Side-chain substitutions in a minibinder against a SnoaL-like protein

The starting design is a helical minibinder of 73 residues, lying mainly against the N-terminal loop and first helix of its target, a SnoaL-like domain-containing protein. All structures and outcomes here are computed, not measured.

Target: MIQPIPAVLAAAAQATLAAWHAMQQSGDLDALDTLFAENVVFRSPVAHTPYPGRAATVLVLRTVNTVFEDFRYHRGFATDDGASVVLEFSASVAGRSLKGIDMIRFDAEGKIAEFEVMVRPATGLQALGAAMGAKLGDQVGSLKAGA

Starting design: MSFAERVRAARQFAKDNGVKLTEAEKLLFDALEAYANGKRYDDYAPFYDLFERNPDFFDNLYAELQERARRLQ

Modelled complex:
């Protein structure tokens, strides 16, 4: 399956995105943290308050990988400055189909500095929120508060 | 100069000039070397797809490494 890597992205960002796709394809997320800037900000589709920093971001992304079923990327869209991408995805959570986007900004070294997720429809988003809450409990709130 | 030789030269250029590769870039260079030598490993599939769909990618990467080296001067 061909993964979206828009050619307008800076080459360092394309390298990071290819590594991201390789890790998702293999399911081996041990080196996931190496793709992120230390001060990355993750914005979930459920919570208003962002998750600051690499450790919190990686924890959430590793966790959601255990929640999504049949995850697939489709289209990719990039900004003209070669620094940001939006990746369209589809998945299921607890039998509920959903579509979403990963909106990603890369820094000058090509590391991920922002990662924002949006999801529709509302029933899919609710299923995602419930599954993530069950797996993380209060750890996610603590990580956001400990910023 | 063969593509394989160009890939090795770019990696050596980064080393010679103190340009630190990211972990993604190190993995990408491993994939580039395999690709240039006609080897295809399943774990590198997204990199091979990138190289094949974007024929300018290597030249663009090398130009970015050269720019980083200039900034270190």
């Amino acid at each position: 399956m061909i993964q979206p890597i828009p050619a307008v992205l800076a080459a360092a960002a394309q390298a990071t995105l290819a590594a991201w796709h390789a890790m998702q394809q293999s399911g081996d997320l041990d080196a996931l943290d190496t793709l992120f800037a230390e001060n990355v900000v993750f914005r979930s589709p459920v919570a208003h308050t962002p998750y600051p920093g690499r450790a919190a971001t990686v924890l959430v992304l590793r966790t959601v990988n255990t929640v999504f079923e049949d995850f697939r990327y489709h289209r990719g869209f990039a900004t003209d400055d070669g620094a940001s991408v939006v990746l369209e995805f589809s998945a299921s959570v607890a039998g509920r189909s959903l579509k979403g986007i990963d909106m990603i900004r890369f820094d000058a070294e090509g590391k991920i500095a922002e990662f924002e997720v949006m999801v529709r429809p509302a029933t899919g988003l609710q299923a995602l929120g419930a599954a993530m809450g069950a797996k993380l409990g209060d750890q996610v709130g603590s990580l956001k508060a400990g910023a | 100069m063969s593509f394989a030789e160009r890939v090795r030269a770019a990696r050596q250029f980064a080393k010679d000039n103190g340009v630190k590769l990211t972990e993604a870039e190190k993995l990408l260079f491993d994939a580039l070397e395999a690709y240039a030598n006609g080897k295809r490993y399943d774990d590198y599939a997204p990199f091979y797809d990138l190289f094949e769909r974007n024929p300018d990618f290597f030249d663009n990467l090398y130009a970015e490494l050269q720019e980083r080296a200039r900034r270190l001067q």

On the binder's second helix, Glu23, Ala24 and Leu28 meet target Thr34, Thr16 and Ala15, respectively. Its third helix runs from target Ala22 to Ile2, and its fourth rests near target Ala11. Each round alters the running best, initially this design.

Round 1. What do E25W and R53Q do together? Prediction: The variant ranks far worse. On the second helix, Trp25 leans on target Ala12, which Glu25 only grazed. On the third, Gln53 loses arginine's hydrogen bond to the target's Gln3 backbone and most of its contact with Ile2. The binder shifts, shedding contacts with target Ala11 and Ala15.

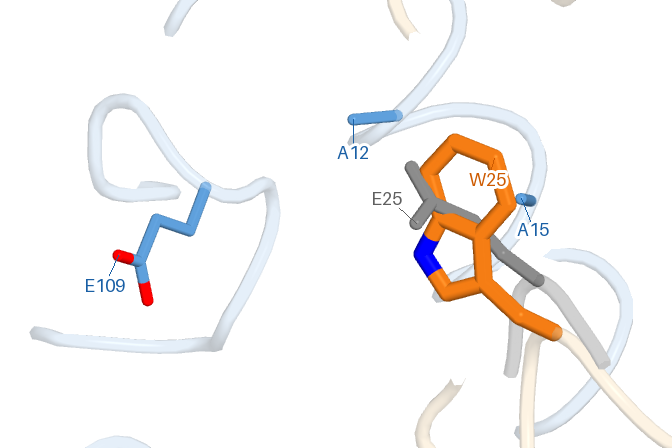
E25W beside target Ala12, Ala15 and Glu109, with the old side chain gray, the new one orange and target residues blue. Only one of the repeated predictions is pictured each time, with dashes for its possible hydrogen bonds; only those that persist from model to model count as bonds in the text.

Round 2. How do the basic substitutions E23R and L50K fare? Prediction: They are expected to impair binding severely. Originally, Glu23 contacts target Thr34, and Leu50 sits against target Ile5 and Gln14. The variant cannot be placed reliably. A charge beside hydrophobic Ile5 may be costly, though either substitution could be responsible.

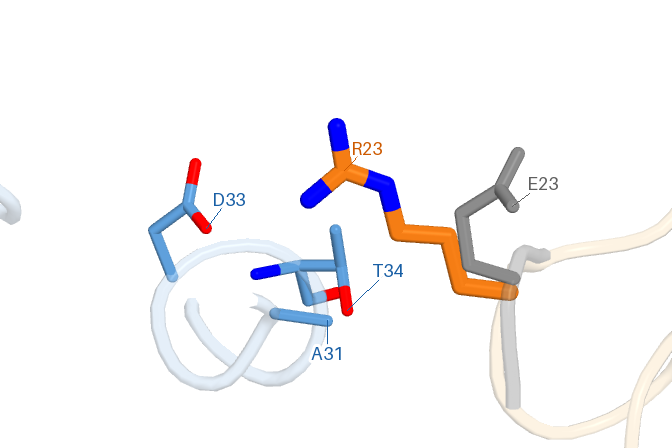
E23R overlaid on the earlier pose, near target Ala31, Asp33 and Thr34.

Round 3. What follows from P46L and D49I on the third helix? Prediction: The computed effect is strongly negative. Pro46 normally rests on target His21 and Ala22, and Asp49 on target Ile2. Both replacements add hydrophobic bulk, but no dependable arrangement emerges to show which is at fault.

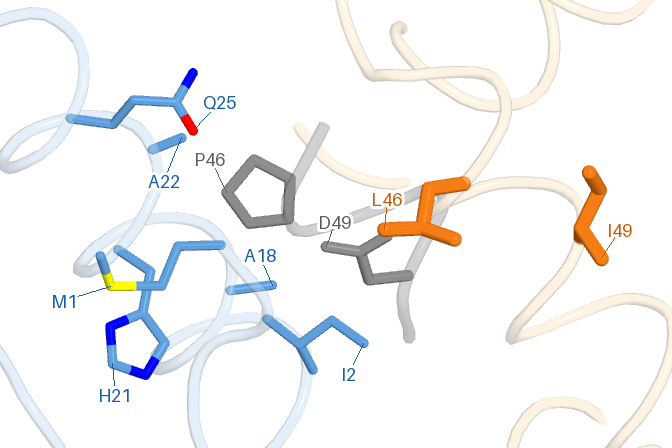
P46L and D49I overlaid on the earlier pose, with target Ile2, His21 and Ala22.

Round 4. How does the loop substitution D42Y rank? Prediction: It ranks far worse, and its placement is uncertain. Asp42 hydrogen-bonds to target Gln25 through its own backbone, as tyrosine could in principle, so this contact does not explain the result.

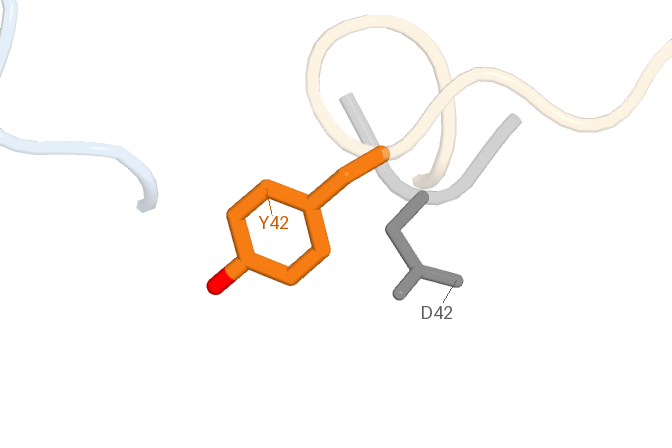
D42Y, with no target residue near enough to draw.

Round 5. What does A24L do on the second helix? Prediction: It is expected to diminish binding sharply. Ala24 sits against target Thr16, whereas the leucine variant finds no convincing fit. The helices probably approach too closely here for a larger side chain.

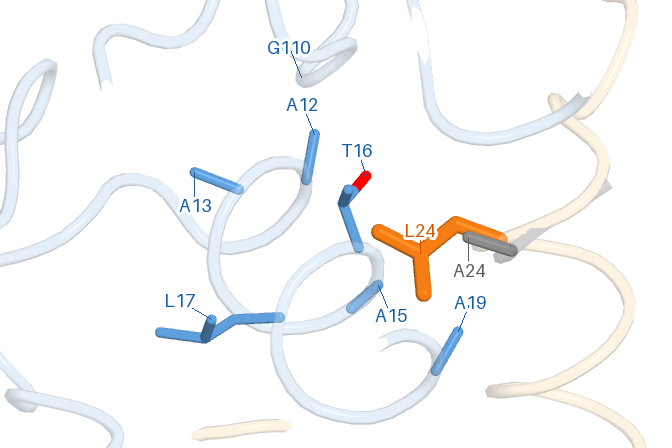
A24L overlaid on the earlier pose, near target Ala15, Thr16 and Ala19.

Round 6. What is the effect of P46A with R53Q? Prediction: The pair is modelled as highly deleterious, leaving no trustworthy complex. Alanine may cover target His21 and Ala22 less well than proline, and glutamine may miss arginine's contacts with target Ile2 and Gln3. R53Q also appears in round 1, but neither round isolates it.

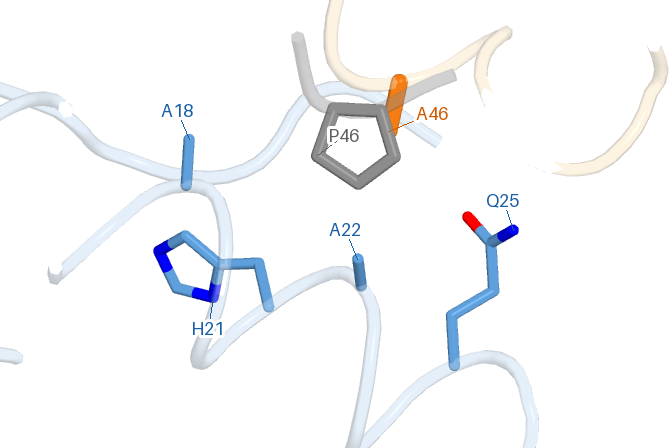
P46A overlaid on the earlier pose, beside target Ala18, His21 and Ala22.

Round 7. How does L50F fare on the third helix? Prediction: It ranks far worse. Leu50 fits against target Ile5 and Gln14, while the phenylalanine variant has no well-defined position. Both residues are hydrophobic, so the ring's size or shape is the likely problem.

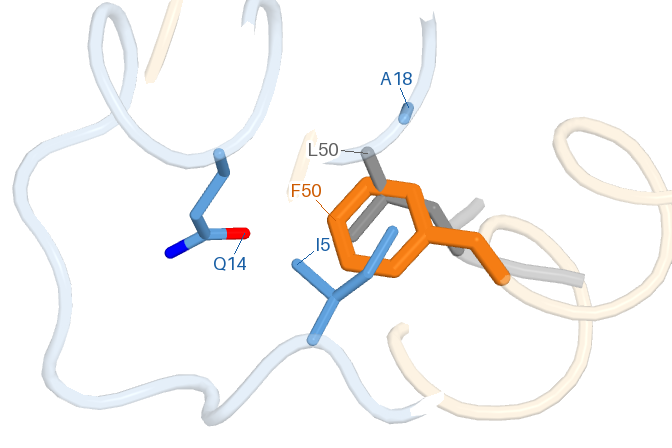
L50F with target Ile5, Gln14 and Ala18.

Round 8. What comes of combining E25D, R53D and R68I? Prediction: The modelled effect is strongly negative, and the new contacts cannot be determined. Glu25 and Arg68 only skim the target, whereas Arg53 engages target Ile2 and the Gln3 backbone. Aspartate lacks arginine's reach and hydrogen-bond donors, making R53D a plausible but unproven cause.

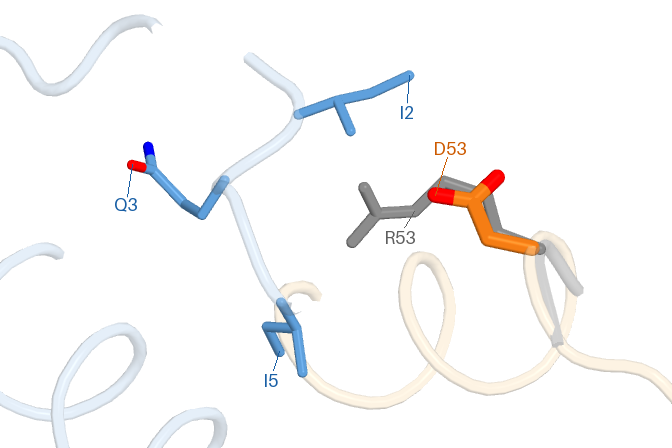
R53D overlaid on the earlier pose, near target Ile2, Gln3 and Ile5.

Round 9. What does A63R do on the fourth helix? Prediction: It is expected to impair binding. Neither side chain touches the target consistently. The hydrogen bond from binder Asn54 to target Gln14 disappears, suggesting an indirect effect.

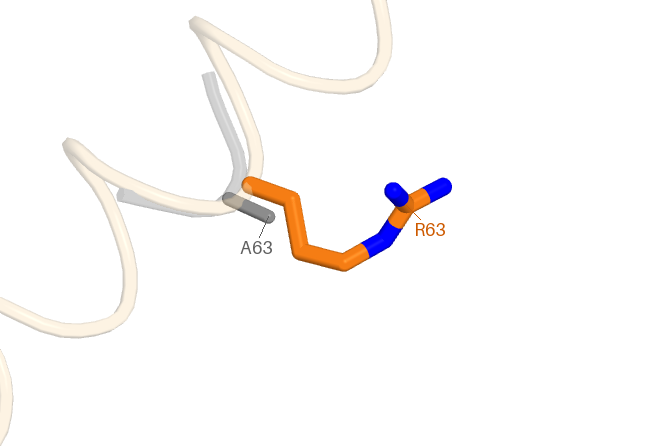
A63R, with no target residue within drawing range.

Round 10. How do A24Y and E64M rank? Prediction: They rank far worse, with no reliable placement. Tyrosine probably crowds the spot where Ala24 meets target Thr16. Methionine's side chain also cannot reproduce Glu64's hydrogen bonds to the backbone of target Ala11 and Ala12. These residues begin a helix, where exposed amide groups generally suit a carboxylate.

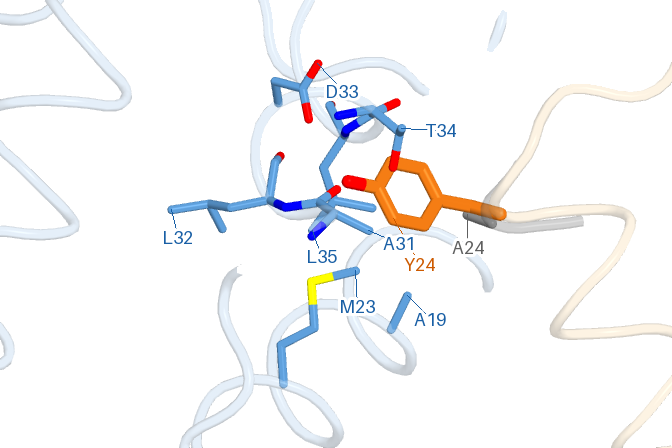
A24Y overlaid on the earlier pose, near target Ala19, Met23, Thr34 and Leu35.

Round 11. What happens with E23F? Prediction: It is expected to boost binding greatly, and the variant becomes the running best. Glu23 reached only target Thr34, while Phe23 also lies against Met23 and Ala31. This largely nonpolar patch apparently suits a ring better than a charge. The gain comes even though binder Arg53 loses its hydrogen bond to target Gln3.

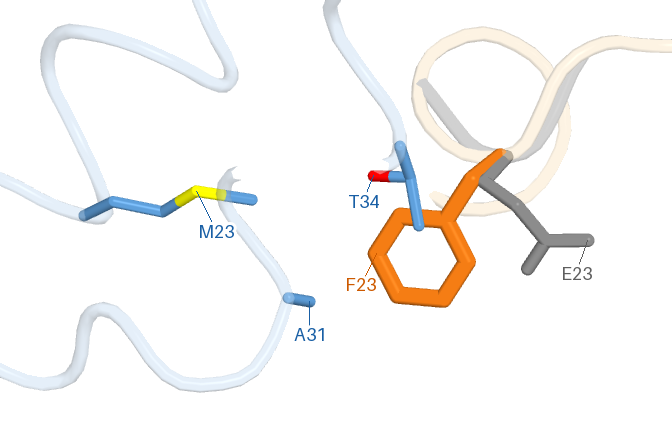
E23F with target Met23, Ala31 and Thr34.

Round 12. With Phe23 in place, what do K20E, A24L and P46A do? Prediction: The computed effect is strongly negative, and the complex is poorly defined. Lys20 has no lasting target contact, but Ala24 meets target Ala15 and Thr16, and Pro46 meets Ala18, His21 and Ala22. Given round 5, A24L may be enough to explain the drop.

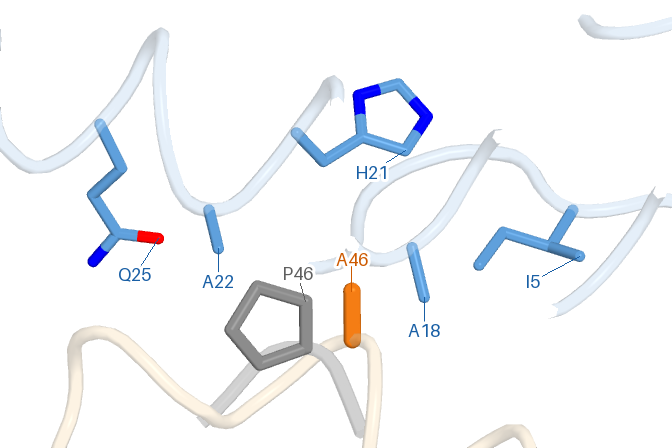
P46A beside target Ala18, His21 and Ala22.

Round 13. How do F47V, L50F and E64D fare? Prediction: They rank far worse, yielding no dependable structure. Valine offers less surface than Phe47 to target Ala18 and Ala19, and aspartate may be too short for Glu64's hydrogen bonds. L50F, beside target Gln14, ranks poorly alone, so the other two are hard to judge.

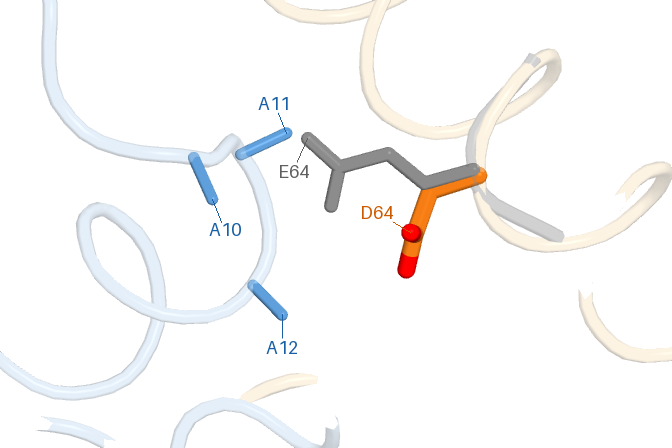
E64D overlaid on the earlier pose, beside target Ala10, Ala11 and Ala12.

Round 14. What results from F47L, D49M and N60L? Prediction: They are expected to diminish binding. Leu47 keeps target Ala18 but loses Ala19. Met49 reaches target Ile5, where aspartate only brushed Met1 and Ile2, and position 60 stays marginal. Binder Leu50 gains target Ala18 and Arg53 moves from target Ile2 to Ile5, but Leu28 leaves target Ala15 and Asn54 loses its bond to Gln14. The losses seem to outweigh the gains.

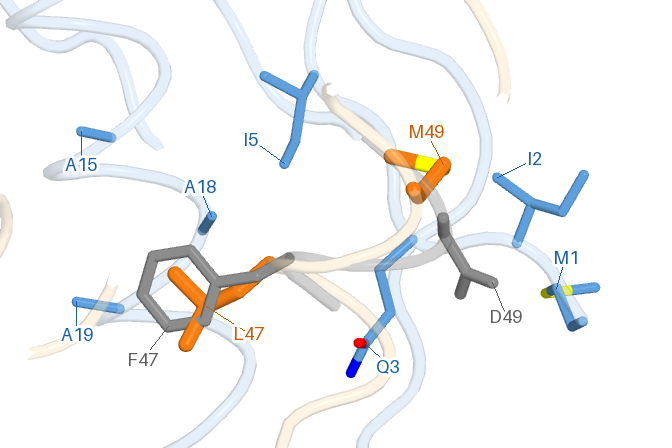
F47L and D49M with target Ile2, Ile5, Ala18 and Ala19.

Round 15. What is the effect of D43K with D49Q? Prediction: The pair is modelled as beneficial, and both are carried forward. In the loop, Lys43 merely grazes target Ala22, as aspartate did. Gln49 turns a glancing contact into packing against target Ile2 and Gln3, with a hydrogen bond to the Gln3 backbone. Its extra length and amide group probably help, though D43K's share is unknown.

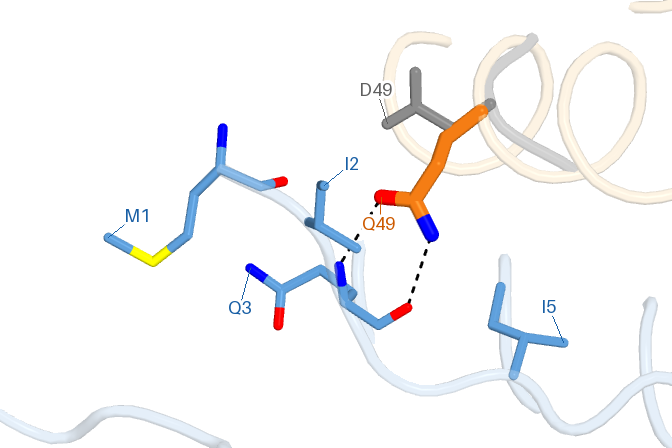
D49Q with target Met1, Ile2, Gln3 and Ile5.

Round 16. How do P46I, F47P and N60M rank? Prediction: They rank better, and all join the running best. Ile46 retains proline's contacts with target Ala18, His21 and Ala22, while Met60, like asparagine, touches only lightly. Pro47 gives up phenylalanine's contacts with target Ala18 and Ala19, but binder Leu28 and Leu27 take them over. Binder Asn54 gains target Ala7, and Asp42 loses its bond to target Gln25. Repacking may explain the gain, but no single substitution can be credited.

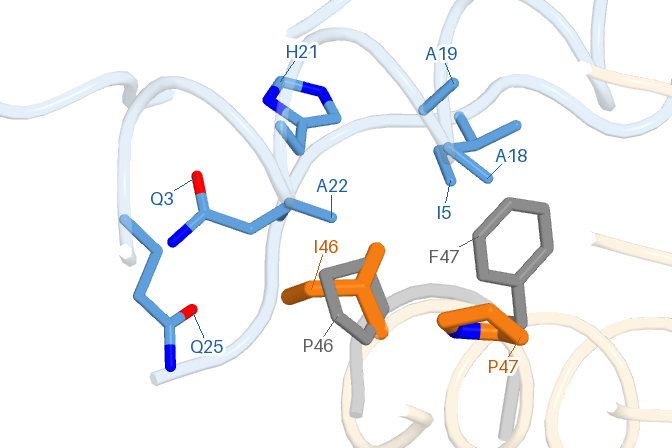
P46I and F47P with target Ala18, Ala19, His21 and Ala22.

The overall best carries E23F, D43K, P46I, F47P, D49Q and N60M. It ranks far better than the start, and its interface is predicted with confidence.

Final design: MSFAERVRAARQFAKDNGVKLTFAEKLLFDALEAYANGKRYDKYAIPYQLFERNPDFFDMLYAELQERARRLQ

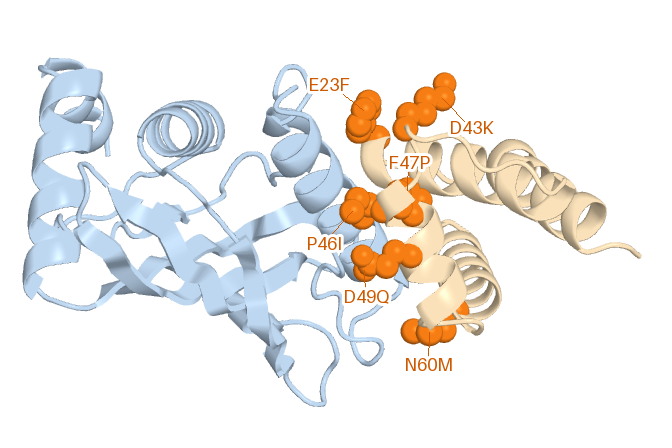
The final complex, with the target pale blue, the binder pale orange and side chains that differ from the start as orange spheres.

Against this target, the predictions most clearly favor phenylalanine at binder position 23, covering target Met23, Ala31 and Thr34. They also favor a small residue at 24, against target Ala15 and Thr16, and leucine at 50, against Ile5 and Gln14. Binder Leu27, Leu28, Ile46, Phe57 and Leu61 supply nonpolar cover for the alanine-rich target helix, although Ile46 is supported only alongside Pro47 and Met60.

The favored polar residues make specific hydrogen bonds: binder Gln49 to the target's Gln3 backbone, Asn54 to Gln14, and Glu64 to the backbone of Ala11 and Ala12. The predictions disfavor bulk at 24, phenylalanine at 50, tyrosine at 42 and arginine at 63. Replacing Arg53 or Glu64 also looks risky, though that evidence comes only from combined substitutions.